Mutating a nanobody against an acetyltransferase

The target is an acetyltransferase from an unclassified Picosynechococcus.

Target sequence: MSQDNTPASAEDLAAAIEELTQYRERLVTEMTDTAKKAKVKKSKMMGVLQPELEKIDNALEALKTQHASSAN

Starting nanobody, numbered sequentially along the chain: QVQLVESGGGSAQPGGSLRLSCAVSGSLDGLLSVGWFRQAPGKQRELVARISYPLGRTNYADSVKGRFTISRDNGWNTVYLQSNSLKPEDSAVYYCNVMLFLPSRGQVFDYWGQGTQVTVSS

Folding the sequences together gives this model.
């Protein structure tokens, strides 16, 4: 077992959730603004972002699941 | 796998400073945060400082706010803790920590270094 005897706390998980949530919102906002300035459809620009958003959403799901399990 | 090696520990006088370094090797895919924890004899390991990936938000324990500064290089391969205005109560083993999300496992994992001793004389 390579696990440590001090697992991530609920506070540590909550901080990661907050960081990734804010980062996700920033990516979407910045891409939306870029599409508007370039006069490109938002859906086309969001398609460029989709692989990164998927990675973020997968990490958020895992973090939230682990956070819920540690909430006592 | 990620490997962490701490350095920069040692002895200091009260009011002194130490700069801790953590060399991070291996894949950082899925990086969520890097941080420093510490453990004094008879106490639980506690968070000292964390910097969250990718925006670089920092969190500090109340006991070190204004005295300690966490930082990292551009590649997140070295993590530093600048520890100023040291007090005897800062004496502990300091551990580097990395938190990763591994997509293949769908889980978040913590990785720890071996620790470096910081001793502040009373």

Every structure and binding effect described here is a computational prediction, not a measurement.

1. The binder's CDR3 residue Val108 touches target Leu63 and Gln66, with a backbone hydrogen bond to the latter. Is the V108Q mutant a stronger binder, a weaker one, or unchanged? Result: A weaker binder is predicted, so the starting design remains the reference. The mutant cannot be placed reliably. Polar glutamine probably suits the greasy Leu63 less well than valine does.

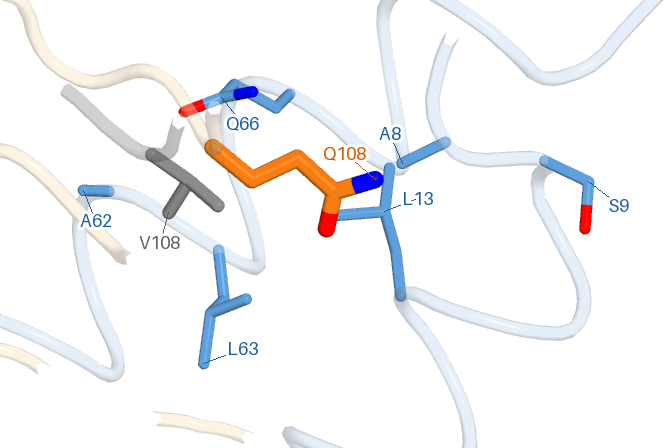
V108Q near target Leu63 and Gln66, with the old side chain gray, the new one orange and target residues blue. Dashes in these pictures mark polar contacts in a single prediction; the discussion ignores those that don't recur across predictions.

2. Binder Leu32 in CDR1 contacts target Leu20 and Leu63, while Phe101 in CDR3 covers target Asn58, Ala59 and Ala62. Do L32V and F101I together damage binding? Result: They do; predicted binding suffers, and both are dropped. No dependable pose emerges. Both side chains shrink and may leave gaps, but their effects cannot be separated.

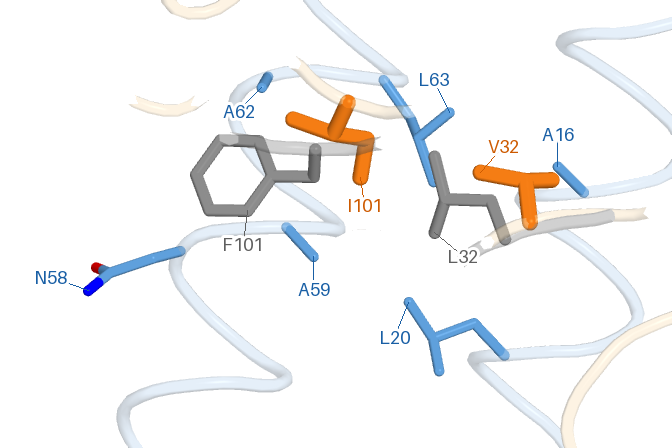
L32V and F101I with target Leu20, Asn58, Ala59, Ala62 and Leu63.

3. Binder Ser52 in CDR2 lies against target Glu19. What happens to binding with S52L? Result: Predicted binding improves greatly, and this mutant becomes the reference. Leu52 keeps the Glu19 contact and also reaches target Ala15. It likely buries the alanine's methyl group and the hydrocarbon stem of the glutamate, a patch serine is too small to cover.

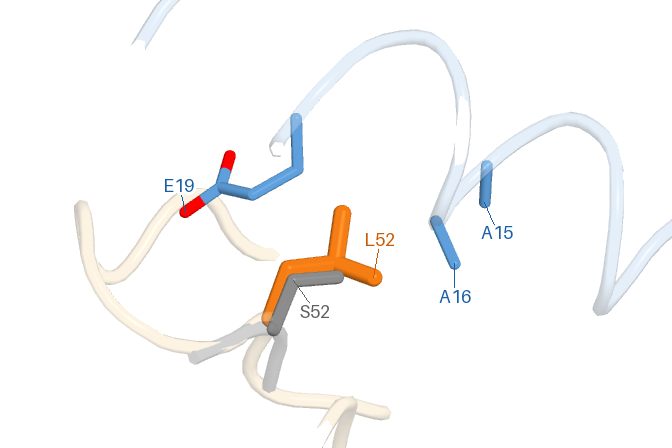
S52L beside target Ala15, Ala16 and Glu19.

4. The ring of binder Phe101 rests on target Asn58, Ala59 and Ala62. Does F101E strengthen binding? Result: No, predicted binding gets much weaker, and the reference stands. The mutant's placement is uncertain. Burying a carboxylate against two alanines would probably cost it its surrounding water with little in return.

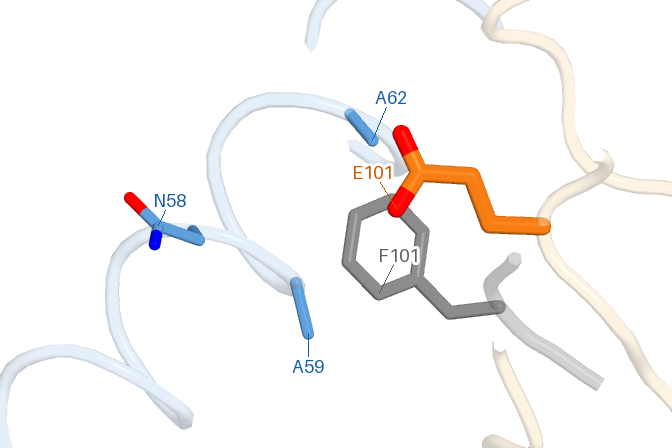
F101E facing target Asn58, Ala59 and Ala62.

5. Binder Leu52 contacts target Ala15 and Glu19, and Tyr111 in CDR3 grazes target Asp4. Do L52M and Y111E make a stronger, weaker or unchanged binder? Result: A much weaker binder is predicted, with no trustworthy pose, and neither is kept. Flexible methionine may fit less snugly, or Glu111 may repel the target's Asp4.

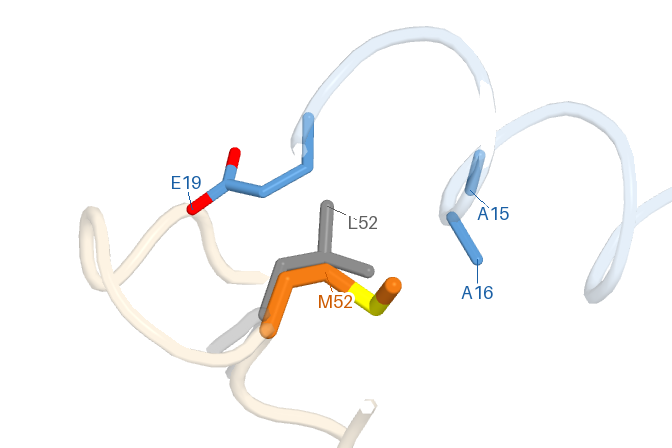
L52M beside target Ala15, Ala16 and Glu19.

6. Binder Leu52 sits on target Ala15 and Glu19, and Gly56 in the same loop hydrogen-bonds to Glu19 through its backbone. Do L52I and G56Y damage binding? Result: They do; predicted binding suffers badly, so the reference is unchanged. The complex is not reliably modelled. Isoleucine branches closer to the backbone and tyrosine cannot bend as glycine does, so either might distort CDR2.

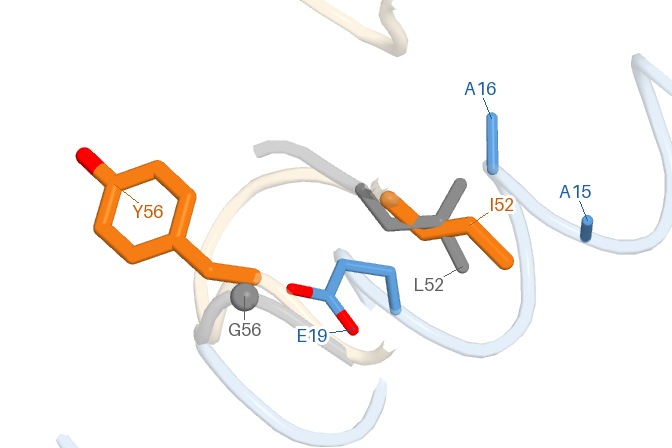
L52I and G56Y, laid onto the reference pose, with target Ala15, Ala16 and Glu19.

7. In binder CDR2, Leu52 meets target Ala15 and Glu19, and Pro54 meets target Tyr23. What happens to binding with L52T and P54T? Result: Predicted binding deteriorates sharply, and both are discarded. Thr52 only brushes Glu19, and Thr54 trades the Tyr23 contact for hydrogen bonds to Glu19. Binder Gly56 loses its hydrogen bond, Arg57 its Glu19 contact, and Leu32 its contact with target Leu63. The new polar bonds apparently cannot repay these losses.

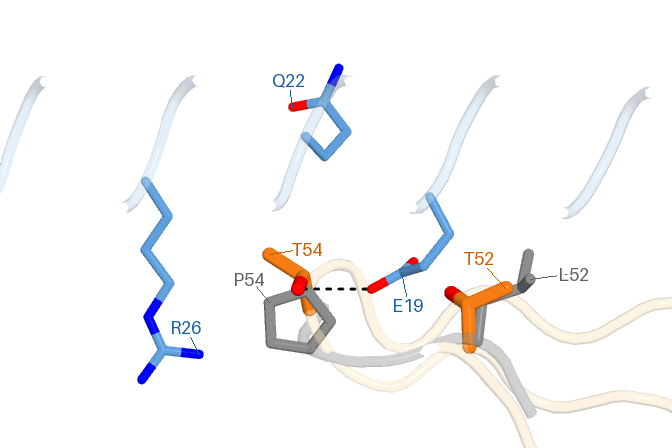
L52T and P54T near target Glu19, Gln22 and Arg26, with the reference laid onto the mutant's pose.

8. Binder Leu55 in CDR2 nestles among target Glu19, Gln22, Tyr23 and Arg26, its backbone hydrogen-bonded to Glu19. Does L55F strengthen binding? Result: No, a large loss is predicted, and leucine stays. No credible pose is found. A rigid ring is probably too bulky for this niche.

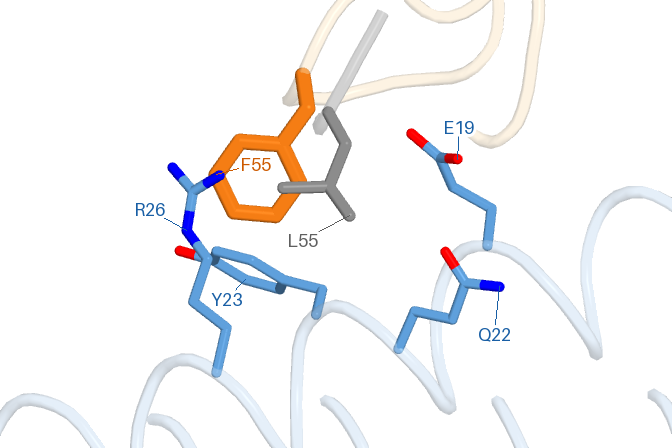
L55F, laid onto the reference pose, among target Glu19, Gln22, Tyr23 and Arg26.

9. Binder Leu32 touches target Leu20 and Leu63, while Asp110 in CDR3 touches target Ala8 and lies near the like-charged Asp12. With L32I and D110G, is the binder stronger, weaker or the same? Result: It is predicted to be weaker, and the reference holds. Ile32 shifts to target Ala16. Binder Gly110 and Val108 gain backbone hydrogen bonds with target Thr6 and Ala8, respectively, but Phe101 leaves target Asn58 and Ala59. The lost packing may outweigh the new bonds and any relief of repulsion.

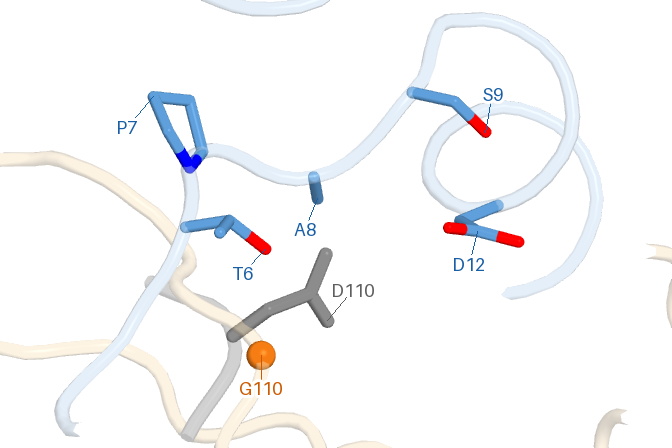
D110G near target Thr6, Ala8 and Asp12.

10. Binder Arg50 in CDR2 forms a salt bridge with target Asp12, and Phe109 in CDR3 leans on target Asn5. Do R50H and F109Q damage binding? Result: They do; predicted binding suffers, and neither is retained. His50 hydrogen-bonds to Asp12, while Gln109 makes no lasting contact. Shorter, mostly neutral histidine is probably a poorer partner for aspartate, though losing the ring at 109 could matter too.

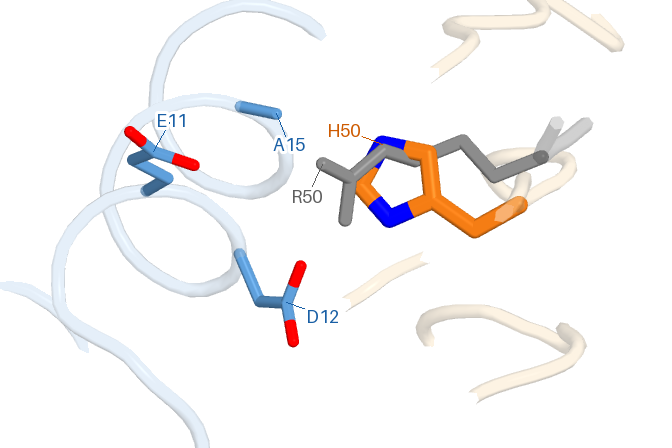
R50H near target Glu11, Asp12 and Ala15.

11. Binder Gln107 in CDR3 skims target Gln66, and Val108 touches target Leu13, Leu63 and Gln66. What happens to binding with Q107F and V108I? Result: Predicted binding improves, making this mutant the reference. Phe107 lies against target Pro7 and Gln66. Ile108 keeps valine's contacts and adds target Ala8 and Ala62, plus a backbone hydrogen bond with Ala8. Binder Leu32 also gains target Ala16. Together, the mutations probably bury more nonpolar surface between the target's N-terminal segment and its helices.

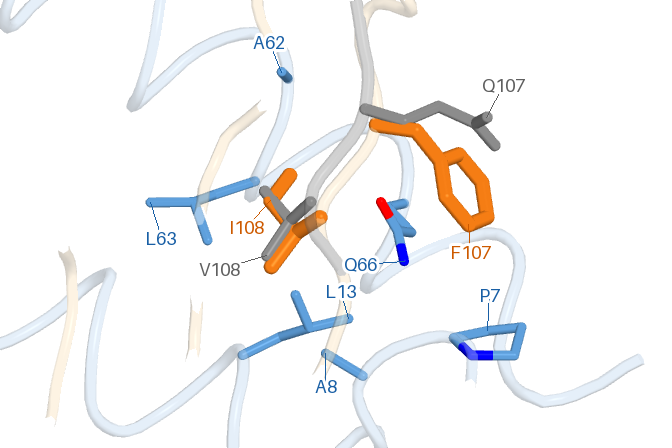
Q107F and V108I among target Pro7, Ala8, Leu13, Ala62, Leu63 and Gln66.

12. Binder Tyr53 in CDR2 lightly touches target Glu19 and Leu20, and Gly106 in CDR3 just reaches target Ala62. Do Y53K and G106T strengthen binding? Result: Yes, stronger binding is predicted, and both join the reference. The new residues remain just as peripheral, and binder Leu32 loses target Leu20 and Leu63, so contacts do not explain the gain. Lysine's charge may complement this acidic target.

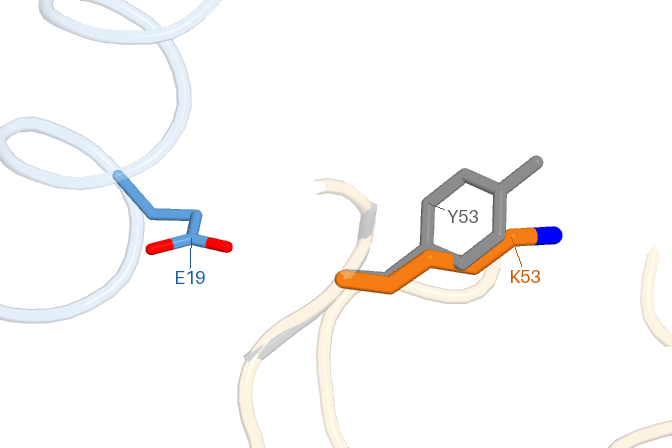
Y53K beside target Glu19.

13. Binder Leu32 now rests on target Ala16, and Leu52 on target Ala15 and Glu19. Do L32F and L52I give a stronger, weaker or unchanged binder? Result: A far weaker binder is predicted, so both leucines stay. The pose is unresolved. The ring may crowd the target helix, or isoleucine may fit poorly, but neither mutation is tested alone.

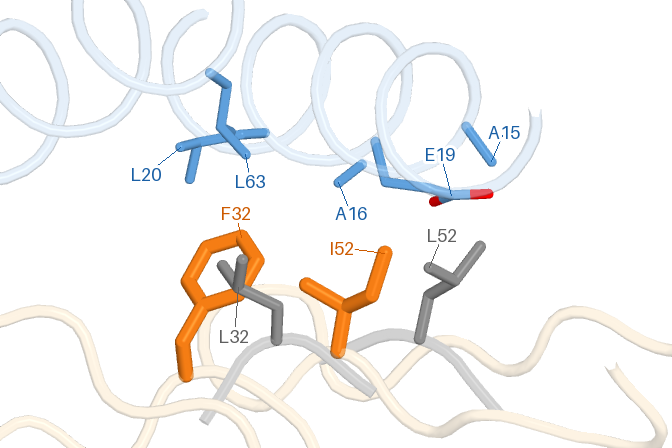
L32F and L52I with target Ala15, Ala16, Glu19, Leu20 and Leu63.

14. Binder Pro54 touches target Tyr23, and Ile108 contacts target Ala8, Leu13, Ala62, Leu63 and Gln66. Do P54I and I108L damage binding? Result: They do; predicted binding falls steeply, and both are set aside. Ile54 adds target Glu19 and Leu20, while Leu108 keeps its backbone hydrogen bonds but packs less against Ala62 and Gln66. Binder Leu32, Arg50 and Leu52 lose packing with target Ala16, Asp12 and Ala15, respectively. Changing proline's rigidity or isoleucine's shape may shift the wider fit.

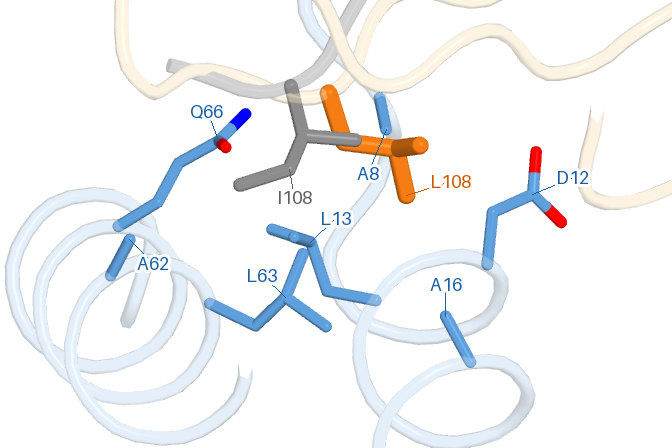
I108L among target Ala8, Leu13, Ala62, Leu63 and Gln66.

15. Binder Arg50 pairs with target Asp12, and Leu52 covers target Ala15 and Glu19. What happens to binding with R50N and L52M? Result: Predicted binding deteriorates greatly, leaving the reference in place. Asn50 has no stable partner, and Met52 swaps Ala15 for target Ala16. Binder Gly56 and Leu4 lose backbone hydrogen bonds to target Glu19 and Gln3. The missing salt bridge is a plausible cause, though methionine may contribute.

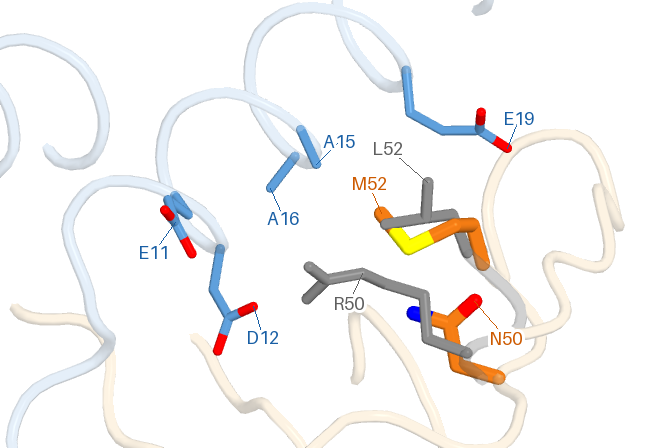
R50N and L52M near target Asp12, Ala15, Ala16 and Glu19.

16. Binder Phe101 lies on target Asn58, Ala59 and Ala62, and Phe107 on target Pro7 and Gln66. Do F101V and F107L strengthen binding? Result: No, predicted binding gets far weaker, and both rings are kept. Neither replacement holds a consistent contact, although binder Arg57 gains a salt bridge with target Glu19. These patches seem to need more breadth than valine and leucine offer.

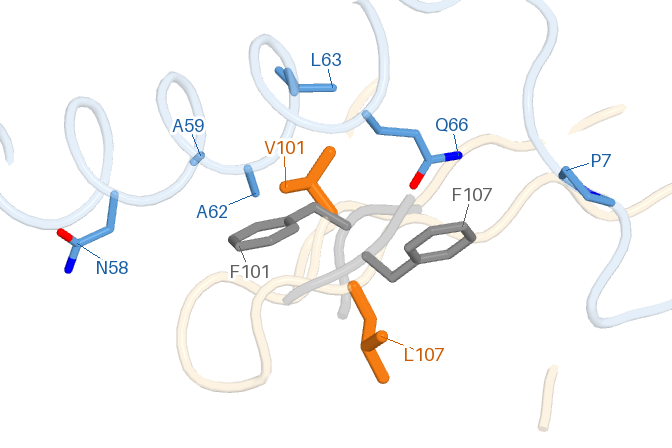
F101V and F107L with target Pro7, Asn58, Ala59, Ala62 and Gln66.

The best design is mutant 12, which carries S52L, Y53K, G106T, Q107F and V108I. It has a confidently modelled interface and is predicted to bind far better than the starting nanobody.

Final sequence: QVQLVESGGGSAQPGGSLRLSCAVSGSLDGLLSVGWFRQAPGKQRELVARILKPLGRTNYADSVKGRFTISRDNGWNTVYLQSNSLKPEDSAVYYCNVMLFLPSRTFIFDYWGQGTQVTVSS

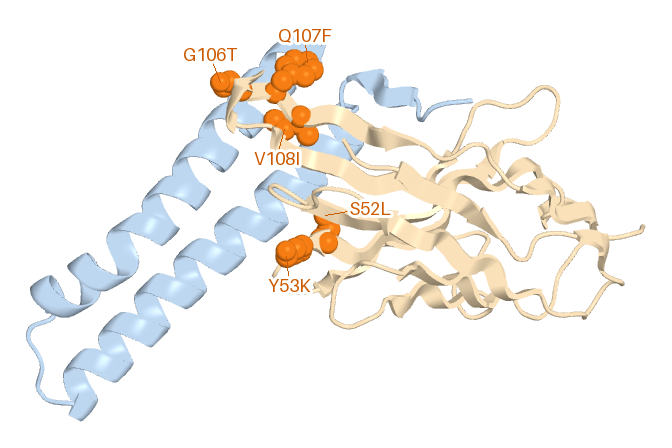
The whole final complex, with the target pale blue, the binder pale orange and side chains that differ from the start as orange spheres.

In CDR2, the predictions favor Leu52 over target Ala15 and Glu19, the only gain traced to a single mutation, and Leu55 beside target Tyr23. They also favor keeping Pro54 and Gly56 to shape the loop, and Arg50 to pair with target Asp12.

In CDR3, they favor Phe101 on target Ala59 and Ala62, Phe107 on target Pro7 and Gln66, and nonpolar Ile108 between target Leu13 and Leu63. Lys53 with Thr106 is favored at the edge, for reasons that remain unclear.

Single mutations argue against a negative charge at binder position 101, polar glutamine at 108 and a bulky ring at 55. Paired mutations, less decisively, argue against shrinking Phe101 or Phe107, neutralizing Arg50, or replacing Leu32 or Leu52, even with similar hydrophobic residues.